Biochemist: A glutamate sits in a loop of our target, a carph-isopro domain-containing protein from an unclassified Bradyrhizobium, right against the nanobody's CDR3.

The target sequence is: MVQTSVPDMITSDSLIDALGGTKFVAAKLGVSPSTVSCWRERGIPSARWLAIVELASELGVEGVTLDALARLGGRA

The starting nanobody is: QVQLQESGGGLVQAGGSLRLSCAASGGPIRRYNMAWFRQAPGKAREFAAGIAAFSGRTDYEDSVKGRFTISRDNAKNTMYLQMNSLKPEDTAVYYCAAVLSIDTTGLGREERYKYWGKGTQVTVSS

Co-folded model of the target and the binder:
Amino acid sequence: MVQTSVPDMITSDSLIDALGGTKFVAAKLGVSPSTVSCWRERGIPSARWLAIVELASELGVEGVTLDALARLGGRA
Amino acid sequence: QVQLQESGGGLVQAGGSLRLSCAASGGPIRRYNMAWFRQAPGKAREFAAGIAAFSGRTDYEDSVKGRFTISRDNAKNTMYLQMNSLKPEDTAVYYCAAVLSIDTTGLGREERYKYWGKGTQVTVSS
């Protein structure tokens, strides 16, 4: 089995931290902090990916594209 | 968004040690890929050491491996470069650099860094 995750790839957990942390992301997306905490472990739902890309762009977080999110969510 | 200020440079004899500091403001350094680059007189700026956002995975240019150690203190919002066994060829202006990116590959790619300090001079005498 070829693993597509490597130690130097960001995870949903570290992406949420890069975006400002659980409480901040929750406030920005209009969801509960517990919802965002779940995302750290289970991945970010694809319905939210465009909002995540927009938030990353606002914050100047490089590399957050739909393609990157697809690779992140499909390979845990 | 983040502002960087280097310190700790100076004159040191070959074989000696220095520790450079890069104090950051405007954002927590844990979120940034960060690196030290150096530029010797008459040469292009080159990568020395890098530290990845979050995981803290480090990477080093071959000529400094085993002699230099990059680290960070998230509570002080400061990155460090411990330089041991210094050689005259380590003489350079040392710059700290940062970028807020989820891609932690290519820590040595100068073009990826968006925020830069003004540099601190390190001179190693023989």

Numbering sequentially along each chain, without an antibody scheme, how do they meet?

Structural biologist: That glutamate is target E62, contacted by binder L100, S101, I102 and K114. Binder R30, R31 and F54 gather around target D17, in a helix, while binder R57 and T105 touch target D8. All structures and binding effects here are computed and would need confirming by experiment.

Biochemist: Call the best nanobody at each stage the parent sequence. Is F54Y/R57S/S101D harmful or helpful?

Structural biologist: Harmful, the predictions suggest. No reliable pose emerges. Binder S101 lies against target E62, so an aspartate there may be repelled, but the edits cannot be judged separately.

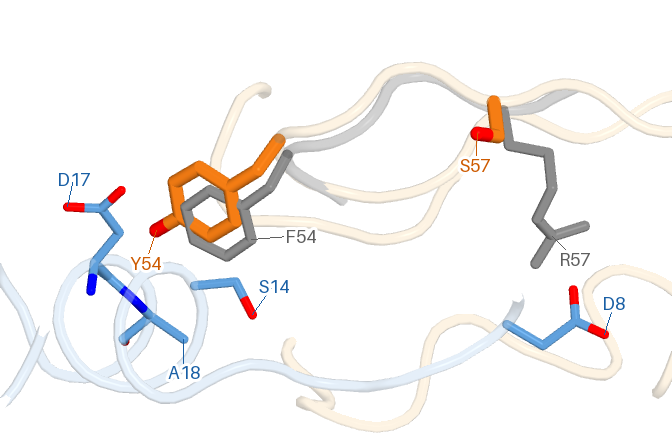
F54Y and R57S near target D8, S14, D17 and A18, with old side chains gray, new ones orange and target residues blue. Throughout, dashed lines are the polar contacts of just the one model drawn; some don't hold up in repeat predictions, and the text doesn't count them.

Biochemist: Does T105S damage the interface?

Structural biologist: No, predicted binding benefits greatly, and this becomes the parent sequence. Serine touches target D8 just as threonine does. Elsewhere, binder R31 gains packing against target D17 and A18, and binder F54 reaches target I10. Losing a methyl group may let the nanobody settle closer, though the local contact doesn't explain the gain.

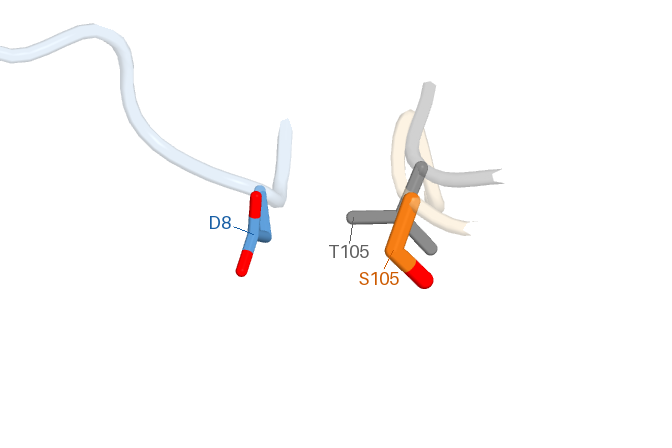
T105S beside target D8.

Biochemist: Could you say whether F54W is favorable for binding?

Structural biologist: It is predicted to be very unfavorable. The CDR2 phenylalanine fits against target I10, S14, D17 and A18, whereas the tryptophan variant cannot be placed reliably. The larger ring probably exceeds the available room.

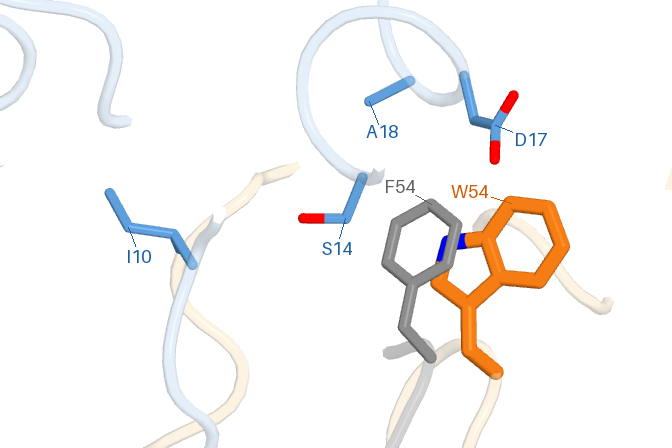
F54W with target I10, S14, D17 and A18.

Biochemist: Should L100S/D103P be considered a gain-of-binding variant?

Structural biologist: No, predicted binding falls sharply, with no dependable pose. Serine could forfeit the leucine's contact with target V61. Proline replaces an aspartate that only grazes target D8, but might distort CDR3. Either could be responsible.

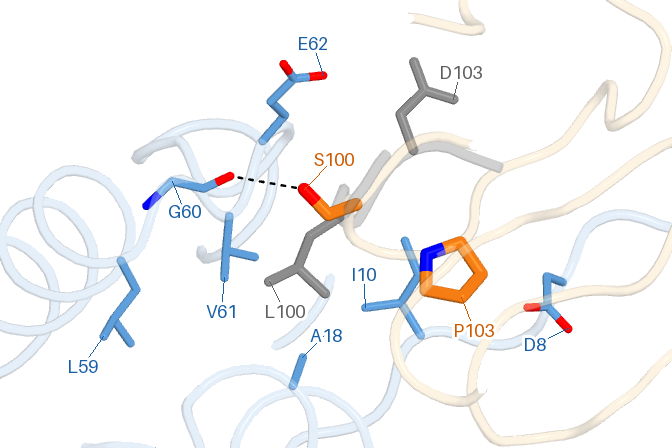
L100S/D103P with target D8, V61, E62 and their neighbors.

Biochemist: Is L100R/D103K going to bind worse?

Structural biologist: Yes, worse, as modelled. Arginine keeps the contacts with target V61 and E62 and adds a hydrogen bond to the target A18 backbone, while lysine lies against target E62 and G63. The pose shifts: binder S101 and R112 gain bonds to target E62, but binder F54 loses its packing and I102 its backbone bond with target I10, and binder R31 loses packing against target D17. Those losses may outweigh the gains.

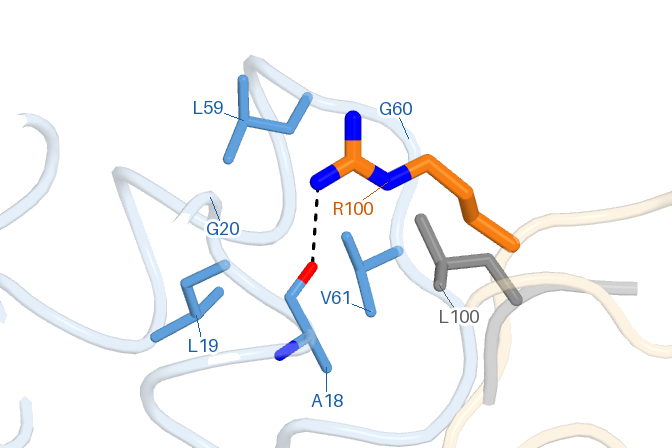
L100R near target A18, G20 and V61.

Biochemist: Is S55T/D103K/T104I a weaker or stronger partner?

Structural biologist: Stronger, by prediction, and it becomes the parent sequence. Isoleucine gives up threonine's side-chain hydrogen bonds to the target P7 and D8 backbone, keeps the main-chain bond to target D8, and meets hydrophobic target M9 and I10. Binder K103 only brushes the target, and position 55 makes no lasting contact before or after. Target E62 gains a hydrogen bond from binder S101 and a salt bridge from R112, losing packing from binder K114. The nonpolar fit plausibly helps, but no edit is isolated.

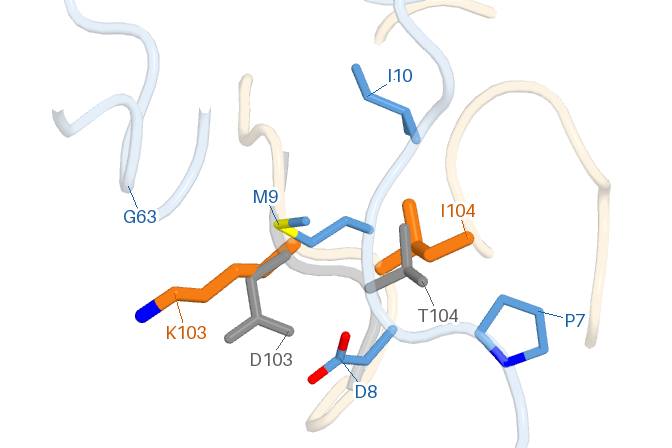
T104I and D103K with target P7, D8, M9, I10 and G63.

Biochemist: Does R30K/S105Y harm or help?

Structural biologist: It harms predicted binding badly, and the pose becomes uncertain. Lysine keeps the charge that binder R30 offers target D17, with less reach. Tyrosine may crowd target D8, consistent with serine outperforming threonine there, though either edit could matter.

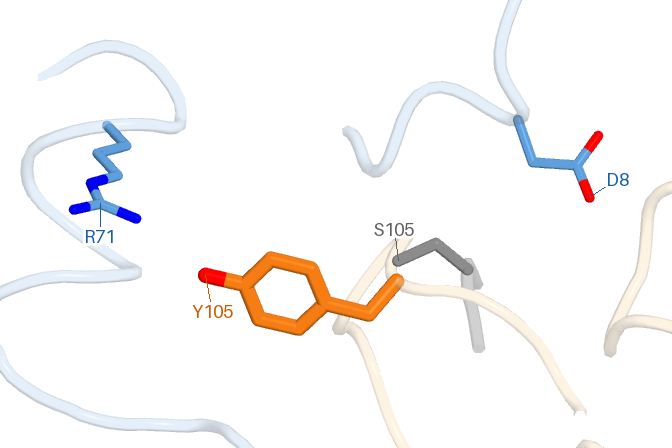
S105Y with target D8 and R71.

Biochemist: Can you tell me whether L100R alone damages the interface?

Structural biologist: Yes, binding is expected to suffer. Arginine again adds the bond to target A18 while retaining leucine's contacts. However, binder S101 loses a hydrogen bond to target E62, and binder R31 and I102 lose packing against target D17 and M9, respectively. Accommodating it seems to cost contacts elsewhere.

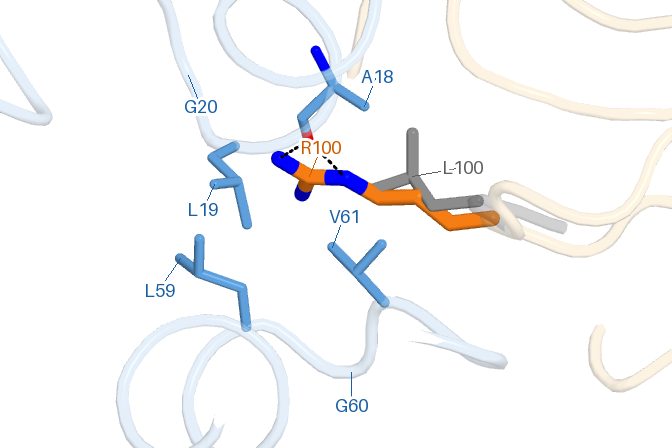
L100R among target A18, L19, G20, L59, G60 and V61.

Biochemist: Is A53S/L100R a favorable change?

Structural biologist: Yes, favorable in the predictions, and both edits enter the parent sequence. Arginine makes the same contacts as in the preceding variant, so the difference points to A53S in CDR2. Serine only skims target I10, where alanine has no stable contact, suggesting an indirect effect. Binder R31 trades packing for a salt bridge with target D17, and binder K103 settles against target G63, although binder I102 still loses target M9.

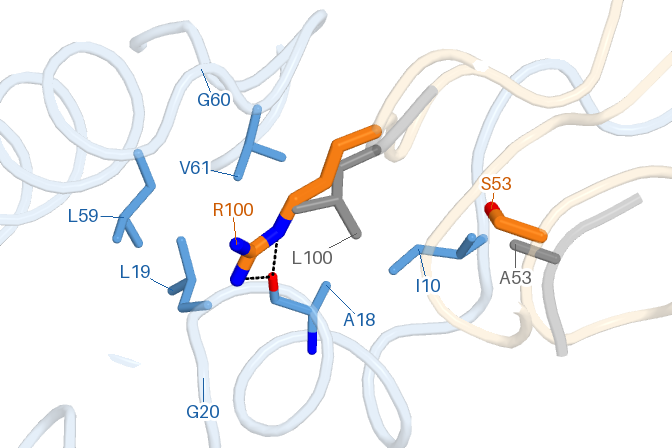
L100R and A53S with target I10, A18 and V61.

Biochemist: Does S105R count as a gain-of-binding variant?

Structural biologist: No, it shows a large computed loss. Serine's hydrogen bond to target D8 gives way to a salt bridge, packing along target V6, P7 and D8, and a bond to the target V6 backbone. Yet binder I104 loses target I10. The added contacts don't explain the result; perhaps the bulk disturbs that neighboring hydrophobic fit.

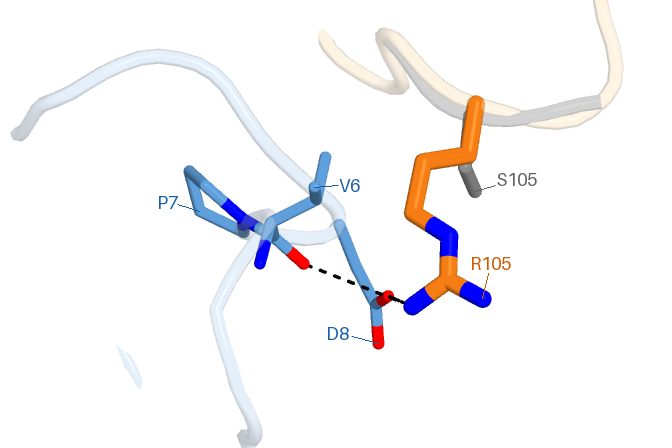
S105R beside target V6, P7 and D8.

Biochemist: Will R31K/R112E bind the target worse?

Structural biologist: Yes, far worse, by prediction. Binder R31 bonds to target D17 through both backbone and side chain, while lysine scarcely reaches it. Reversing the charge at binder 112 removes the salt bridge to target E62. Binder R30 also loses its bridge, and S101 a hydrogen bond, so both acidic anchors appear compromised.

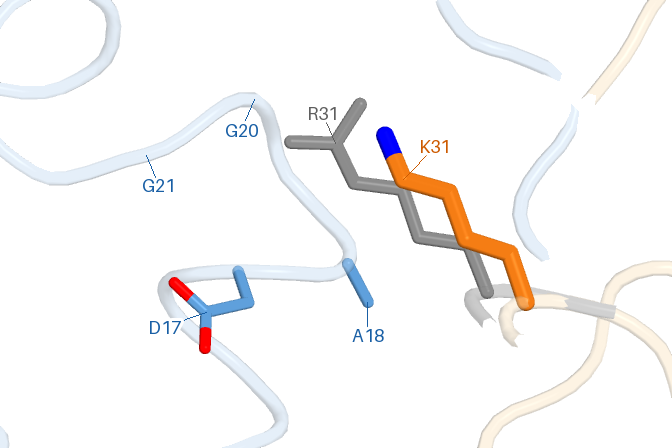
R31K with target D17, A18, G20 and G21.

Biochemist: Does R100Y/I102L/K103N make a weaker or stronger partner?

Structural biologist: Much weaker, the modelling suggests, with no trustworthy pose. In the parent sequence these residues line the target loop from V61 to V64. Even leucine's different branching might spoil the fit, but the cause is unresolved.

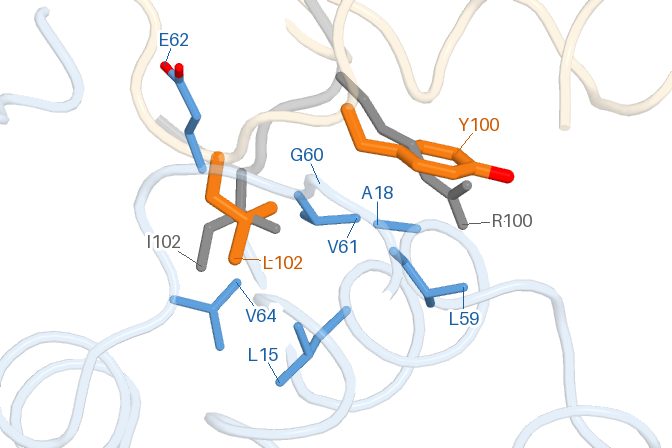
I102L and R100Y near target A18, V61, E62 and V64.

Biochemist: Is R100N/S101R helpful or harmful?

Structural biologist: Very harmful to predicted binding, and no convincing complex forms. Asparagine may be too short to reach target A18. Arginine complements target E62 in charge, but might not fit where serine hydrogen-bonds to it.

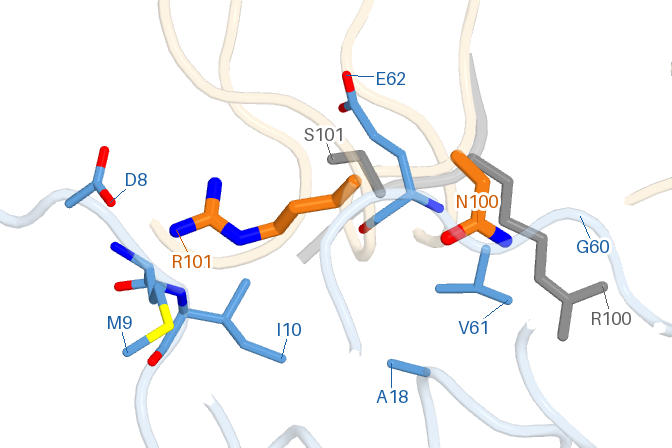
R100N/S101R laid onto the parent sequence's pose, near target I10, A18, V61 and E62.

Biochemist: Would R30S/R112M damage the interface?

Structural biologist: Yes, computed binding suffers severely. Neither replacement keeps a stable contact, so their salt bridges to target D17 and E62 vanish, and binder R31 loses its bridge too. New packing of binder V99 and K114 against target E62 apparently cannot substitute for paired charges.

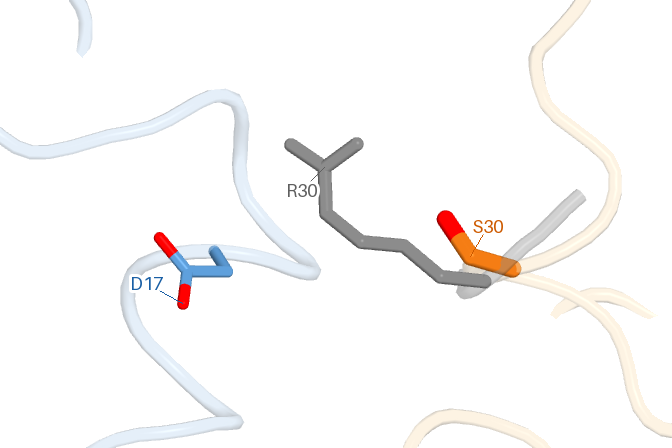
R30S beside target D17.

Biochemist: Would you call I102F favorable?

Structural biologist: No, it is predicted to be strongly unfavorable. Isoleucine nestles among target I10, G63 and V64, with its backbone bonded to target I10 and E62. Phenylalanine leaves the pose undetermined, probably because its rigid ring is too large for that space.

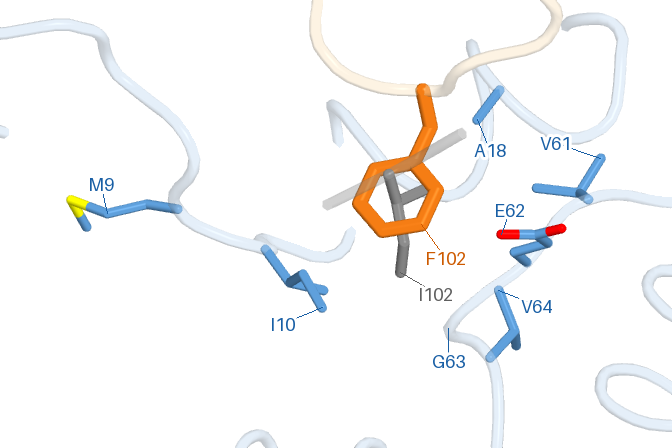
I102F among target I10, E62, G63 and V64.

Biochemist: Should F54R/R100P/S101D be expected to gain binding?

Structural biologist: No, the predicted loss is large, and no pose is credible. Arginine replaces an aromatic contact with a charge, proline removes a backbone NH where the binder pairs with target E62, and aspartate brings like charge to that glutamate. Any could contribute.

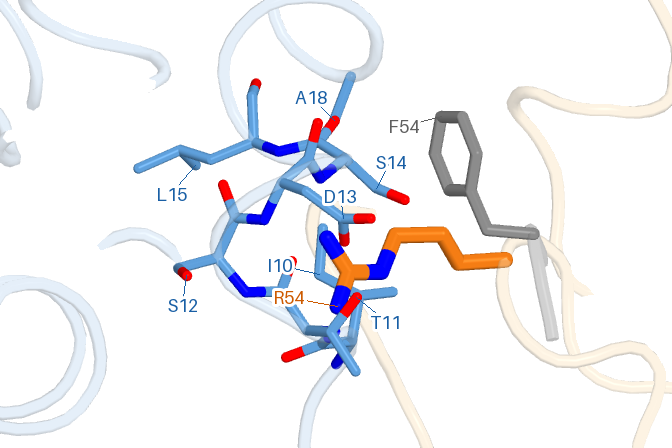
F54R laid onto the parent sequence's pose, near target I10, S14 and A18.

Biochemist: Which design comes out best overall?

Structural biologist: The one carrying A53S/S55T/L100R/D103K/T104I/T105S, predicted to bind far better than the start, with a confidently modelled interface.

Its sequence is: QVQLQESGGGLVQAGGSLRLSCAASGGPIRRYNMAWFRQAPGKAREFAAGIASFTGRTDYEDSVKGRFTISRDNAKNTMYLQMNSLKPEDTAVYYCAAVRSIKISGLGREERYKYWGKGTQVTVSS

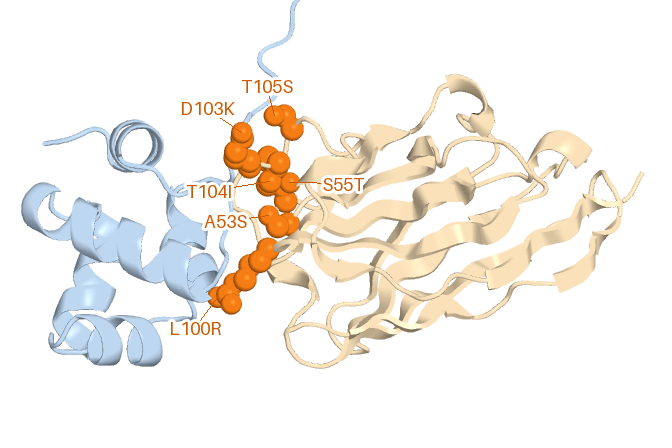
The final complex, with the target pale blue, the binder pale orange and side chains differing from the start as orange spheres.

Biochemist: So what does this target want from a binder?

Structural biologist: The predictions favor arginines at binder 30 and 31 for target D17, and binder R112 with a small, hydrogen-bonding S101 for target E62. Around target I10 they favor closely fitting hydrophobic side chains, binder F54, I102 and I104, with the CDR3 backbone bonded to target D8, I10 and E62. Serine suits binder 105, and arginine at 100 comes out ahead only alongside S53.

They argue against larger rings at binder 54 or 102, bulk at 105 and, on evidence from combined edits, charge at 101, proline in the contacting stretch of CDR3 or loss of the salt-bridging arginines. An added contact is worth judging by what it displaces elsewhere.